Interviewer: The target is a CdiI immunity protein domain-containing protein from Pseudomonas: MKRQPKLSILRGLLFLFDIDNIDDVEREEMIASKNVNDEAELAELFDMLMRPEFTAYSDSDREWYVDTLIYYLGLEESFDSVFDKLTTYFDGEVEDRRKFMQVLLECLLRYQAEMK

The starting design is an 86-residue minibinder: MRRRRRRERKFSKKFRREKIKDILEDFEEIREDDPDLALRLIIRYANSIDKDSDIVSEIVKRRDKTDPEEIAEELIDVLEEEAKKL

Computed backbone of the complex, before any changes:
């Protein structure tokens, strides 16, 4: 049974980059060192920090995240409600929130394919 | 590097209190459809708070032996207590 897409799970997923996430100085510096407005650097950041967490979720939950991203990217969703609640270590603002989420979706799809 | 914007946001007690409230609202919405995912997410939120004590780690150690909803309620209590302190 497929669950309804929810922006709230995307806020939960992106908590990995939140300043309240208890991590060591090296992780904080790595997050701050990447230009999240450069697609290649953003994908590297996702590979390093998102991939381990995402692959630990169940198959159904990974599908829920992917389906939620696909659904909202298929609309004219700005994702402001996701980003306005985040307090990240990113150096600078995310300039194109939809592009950020598109790169995220591409990474998550790759992680799922490579888990086979 | 421009670090000032990031640091200015993270120290306000009012901001952090409201952030915990928003986290709990998201948790309640998620638990209606997927209690297991909601539990995983609230564990991560609670661990972010429990850097100086073992309260969250002791709760989480019991998750395989205890009703998941009971574990979730205990973690909600931790987050609500933290919000009161702020």
């Amino acid at each position: 049974m497929k669950r309804q897409p929810k922006l709230s799970i995307l806020r939960g997923l992106l908590f990995l980059f939140d300043i309240d996430n208890i991590d060591d100085v090296e992780r904080e510096e790595m997050i701050a060192s990447k230009n999240v407005n450069d697609e290649a650097e953003l994908a590297e950041l996702f590979d390093m920090l998102m991939r381990p967490e995402f692959t630990a979720y169940s198959d159904s939950d990974r599908e829920w995240y992917v389906d939620t991203l696909i659904y909202y990217l298929g609309l004219e969703e700005s994702f402001d409600s996701v980003f306005d609640k985040l307090t990240t270590y990113f150096d600078g603002e995310v300039e194109d929130r939809r592009k950020f989420m598109q790169v995220l979706l591409e990474c998550l799809l790759r992680y799922q394919a490579e888990m086979k | 590097m421009r670090r000032r914007r990031r640091r200015e946001r993270k120290f306000s007690k009012k901001f952090r209190r409201e952030k915990i409230k928003d986290i709990l609202e998201d948790f309640e919405e998620i638990r209606e459809d997927d209690p297991d995912l909601a539990l995983r997410l609230i564990i991560r939120y609670a661990n972010s708070i429990d850097k100086d004590s073992d309260i969250v780690s002791e709760i989480v150690k019991r998750r395989d032996k205890t009703d998941p909803e009971e574990i979730a309620e205990e973690l909600i209590d931790v987050l609500e207590e933290e919000a009161k302190k702020l």

How does it sit?

Designer: The structures and binding effects here are computed predictions, not experimental findings. The binder mainly uses helices 2 and 3. Its I30, L37 and L41 cover a patch formed by the target's I9, G12, Y57 and W64. Nearby, its K19, D26 and R44 form salt bridges with the target's D18 and D20, R11, and E53, respectively.

Interviewer: The first step is L37R with Y45F. Which way does binding move?

Designer: Sharply downward in the prediction, with no reliable bound arrangement. Binder L37 lay against the target's Y57, D61 and W64, and binder Y45 against target F15. A charge may fit poorly between those aromatic rings, though the lost tyrosine hydroxyl could also matter.

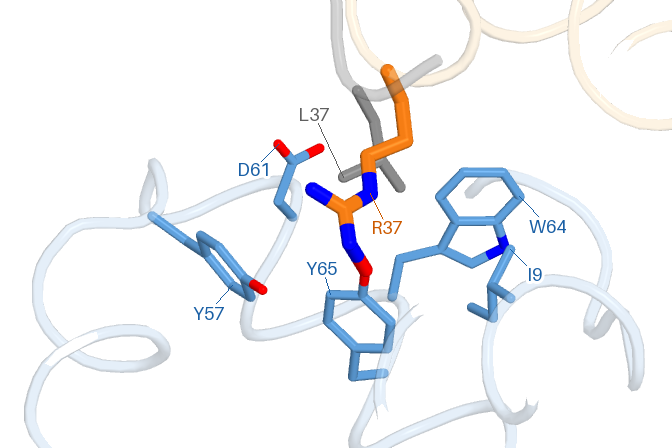
L37R near target Y57, D61 and W64, with the old side chain gray, the new one orange and target residues blue. Only one of the repeated predictions is pictured each time, with dashes for its possible hydrogen bonds; a bond that most other predictions lack is treated as absent in the text.

Interviewer: True or false: R2G, L37R and R40M together bind less tightly than the current lead.

Designer: True, predicted binding is far weaker, again without a dependable placement. Binder R2 only grazed target D91, while R40 rested on target Y57. The recurrence of L37R makes it suspect, without isolating it.

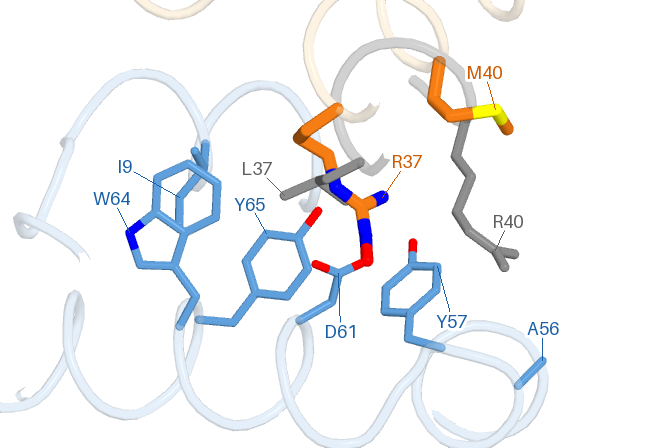
L37R and R40M near target Y57, D61 and W64.

Interviewer: What happens if we go with E29D and L41F?

Designer: Predicted binding improves, making this the current lead. The shorter aspartate keeps the hydrogen bonds to target K6 and S8, and adds a salt bridge with that lysine. Phenylalanine still covers target G12 and also reaches Y65. Glycine leaves room that a ring plausibly fills well, but either substitution could drive the gain.

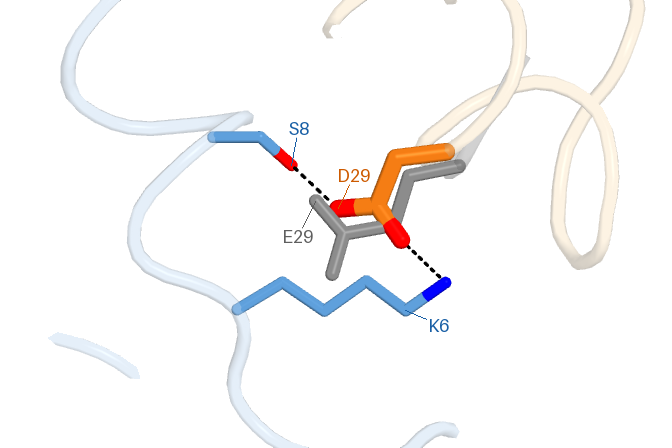
E29D beside target K6 and S8.

Interviewer: Explain what R44K, Y45F and S57A do.

Designer: They impair modelled binding. Lysine keeps the salt bridge to target E53 and the packing on F15, but loses N21, perhaps for lack of arginine's broad tip. Binder F45 retains the tyrosine's contacts, and position 57 has no lasting contact either way.

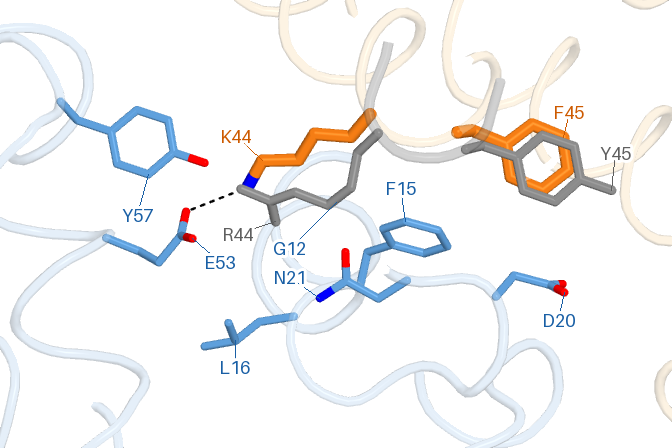
R44K and Y45F near target F15, D20, N21 and E53.

Interviewer: Which direction for K10E, D26A and E32H?

Designer: Steeply down, as computed. Binder position 10 leaves target I19, alanine cannot keep D26's salt bridge to target R11, and histidine drops E32's bridge to target K6. Binder D22 picks up R11, apparently without making up for these losses.

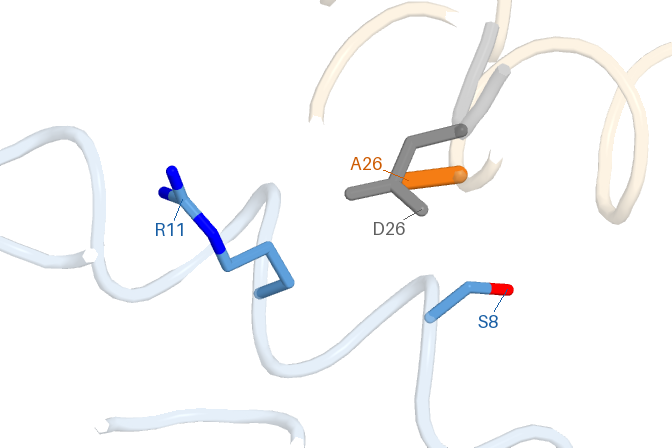
D26A beside target S8 and R11.

Interviewer: True or false: F11L with Y45L weakens binding.

Designer: True, and by a wide predicted margin. Binder position 11 loses target I19, while position 45 loses target D20 and only brushes F15. Leucine probably lacks the reach and flat face of the rings it replaces.

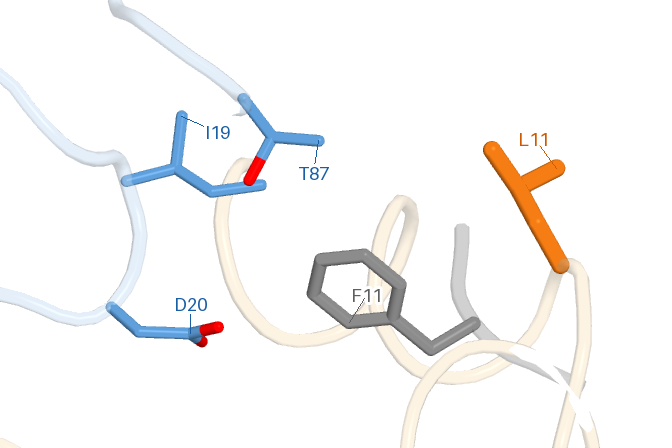
F11L near target I19, D20 and T87.

Interviewer: What if we take F15L, D29E and F41M?

Designer: Expected binding gets much weaker. Binder position 15 comes off target T87, glutamate gives up the salt bridge to target K6, and methionine covers target G12 without reaching Y65. Both contacts just named at 29 and 41 had arrived with the current lead.

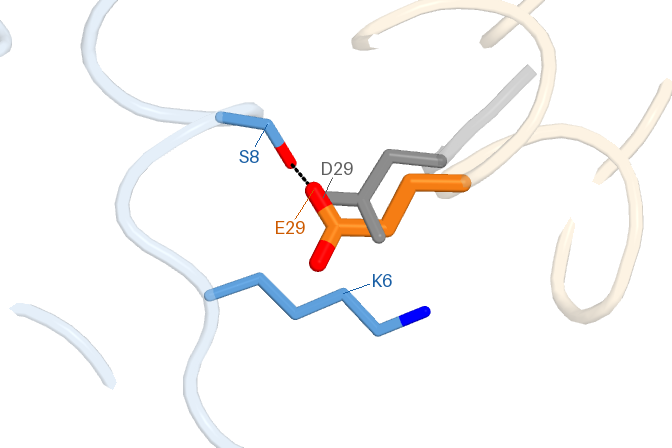
D29E beside target K6 and S8.

Interviewer: Explain the effect of L37V, F41W and R44K.

Designer: They severely impair predicted binding. The shorter valine keeps target W64 but loses Y57. Tryptophan stays over target G12 yet misses Y65, so a bigger ring need not fit better. Lysine again loses target N21.

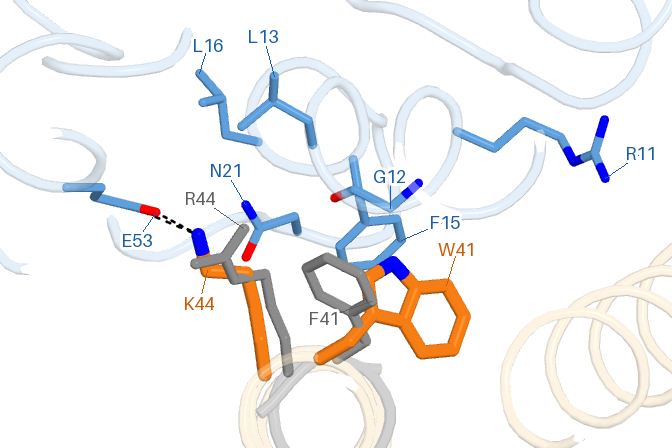
R44K and F41W near target G12, F15, N21 and E53.

Interviewer: Where do R44E, D54P and V60L send binding?

Designer: Far downward in the model. Glutamate still lies on target F15, but loses N21 and the salt bridge to E53. Binder positions 54 and 60 have no regular target contact, although proline could disturb helix 4.

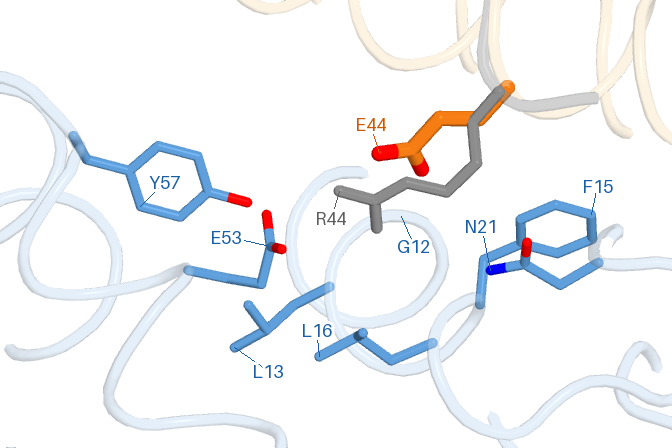
R44E near target F15, N21 and E53.

Interviewer: True or false: R3N, F15L and D33E loosen binding.

Designer: True, by the prediction. Binder position 3 loses target E29, and position 15 again loses target T87. The longer E33 touches the target's Q4, K6 and W64 but lacks aspartate's salt bridge to K6. Binder D29's backbone hydrogen bond to that lysine also goes.

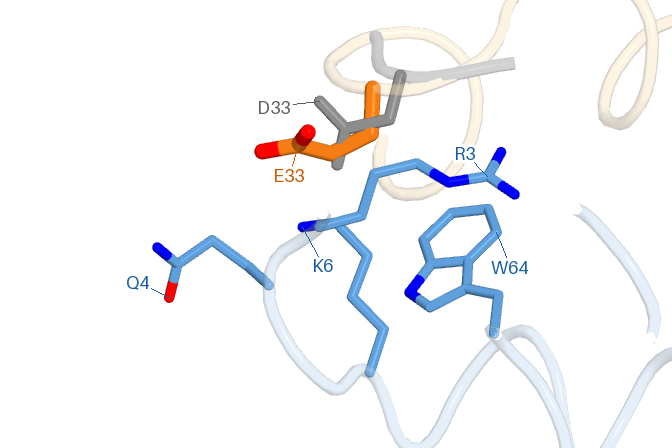
D33E among target R3, Q4, K6 and W64.

Interviewer: What happens with R6K and K51E?

Designer: Modelled binding improves, and this becomes the current lead. Binder R6 had no persistent contact by this point, and lysine merely skims target I19. Position 51 stays off the interface. Binder R7 gains target D20 but loses E28, and the contacts do not clearly explain the improvement.

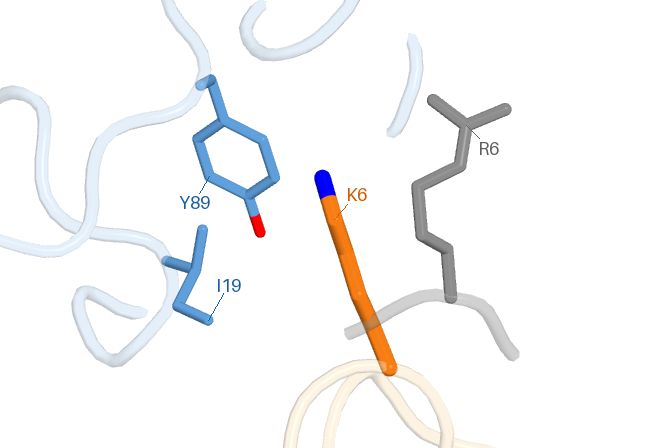
R6K near target I19 and Y89.

Interviewer: Explain what K6L and F41M do.

Designer: They greatly impair expected binding. Leucine loses the faint touch on target I19, while methionine, like phenylalanine in this lead, covers target G12. Binder E32's bridge to target K6 also disappears. These shifts seem modest for such a drop, though a flexible chain may fill the space less well than a ring.

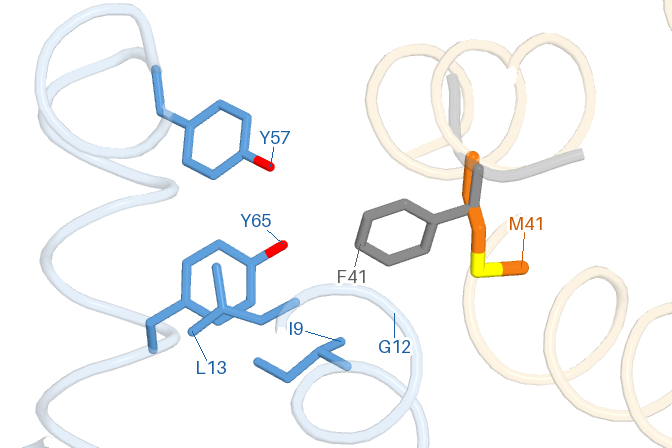
F41M near target I9, G12 and Y65.

Interviewer: And the direction for R7H, D29E and S48N?

Designer: Strongly downward, the prediction says. Histidine trades a salt bridge with target D20 for packing on I19. Binder N48 adds target N21, while binder R44 loses it. Glutamate at 29 again misses the bridge to target K6, suggesting that aspartate's length suits this spot.

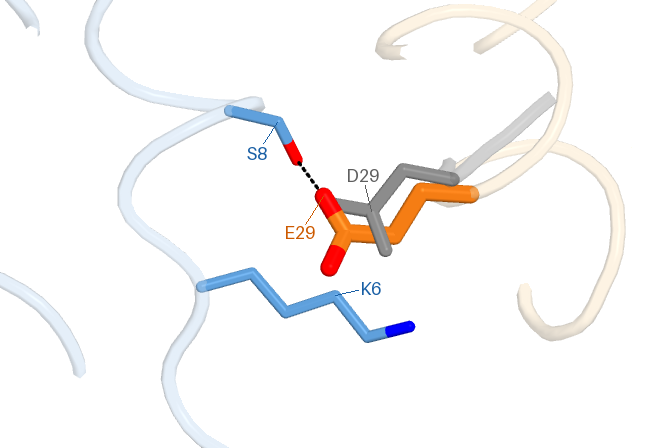
D29E beside target K6 and S8.

Interviewer: True or false: D22N with V78L binds less tightly.

Designer: False; predicted binding is roughly equal, and the current lead stays. Asparagine rests on target K85 as aspartate did, so the charge seems dispensable. Binder position 78 stays away from the target.

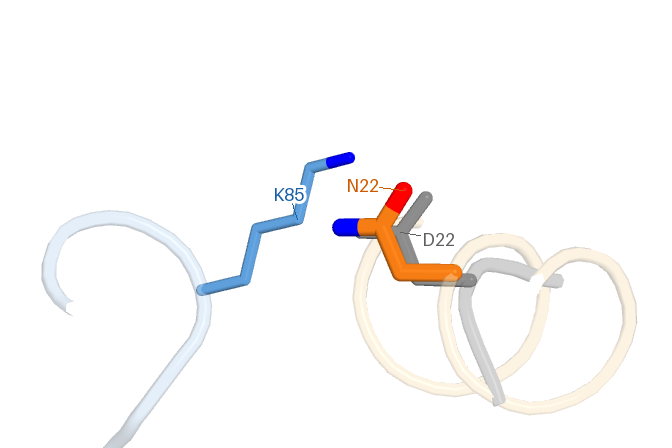
D22N beside target K85.

Interviewer: What happens if we choose F15H, D36N and R44E?

Designer: Computed binding gets weaker. Histidine keeps target T87 and adds a hydrogen bond to D20, while binder position 36 has no stable contact. Glutamate at 44 puts a negative charge beside target E53, and that likely repulsion may outweigh the new bond.

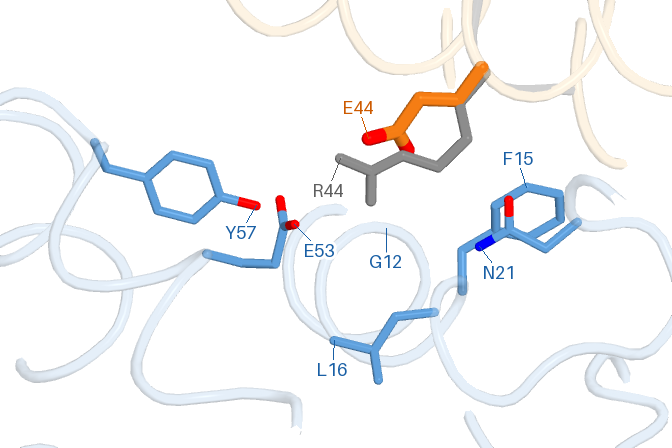
R44E near target F15, N21 and E53.

Interviewer: Explain what D22N, E32H and R40T do.

Designer: They enhance predicted binding, giving a new lead. Binder N22 stays on target K85, H32 gives up the bridge to target K6, and T40 leaves target E53 and Y57. Meanwhile binder L37 gains target D61, F41 gains target I9, and R44 hydrogen bonds to target Y57. The smaller threonine may let its neighbours settle closer, but no variant isolates it.

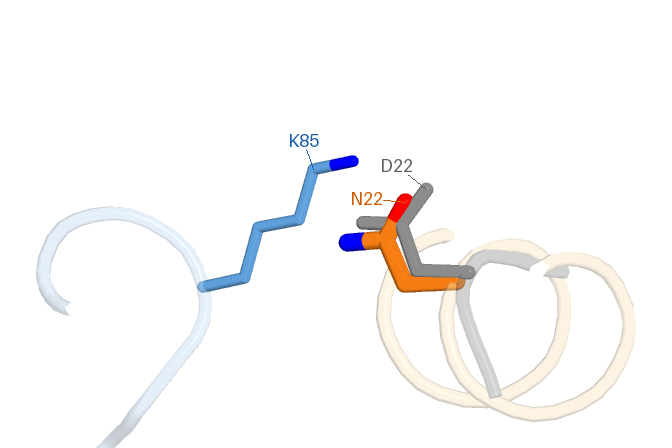
D22N beside target K85.

Interviewer: Which design comes out best overall?

Designer: That one, predicted to bind far better than the start, with a confidently modelled interface. It carries R6K, D22N, E29D, E32H, R40T, L41F and K51E: MRRRRKRERKFSKKFRREKIKNILEDFEDIRHDDPDLALTFIIRYANSIDEDSDIVSEIVKRRDKTDPEEIAEELIDVLEEEAKKL

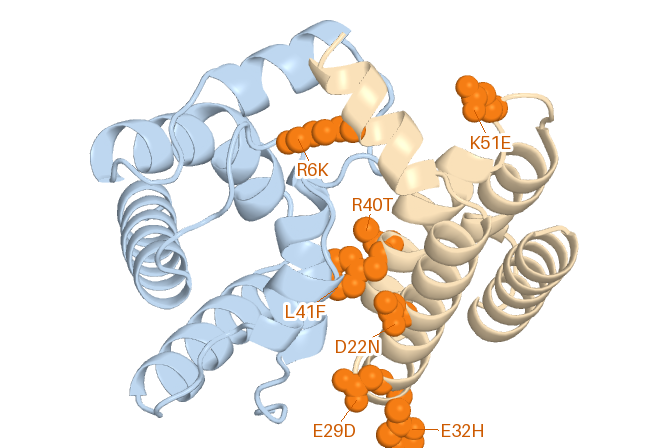
The whole final complex, with the target pale blue, the binder pale orange and side chains that differ from the start as orange spheres.

Interviewer: What does this target want from a binder?

Designer: The predictions favor a hydrophobic centre, with binder I30, L37 and F41 over the target's I9, G12, Y57, W64 and Y65. At the edges they favor rings at binder 11, 15 and 45, around the target's I19, T87 and F15.

They also favor matched charges: aspartates at binder 26, 29 and 33 facing target R11 and K6, and arginine at 44 facing target E53. Binder K19 pairs with target D18 and D20, though no step varies it, and binder K6 ends up hydrogen bonded to the backbone of target T88 and F90. The charges at binder 22, 32 and 40 appear expendable.

Since substitutions came in groups, the cautions are inferences. The predictions argue against arginine or valine at binder 37, methionine or tryptophan at 41, lysine or glutamate at 44, leucine in place of the edge rings, and lengthening the aspartates at 29 and 33.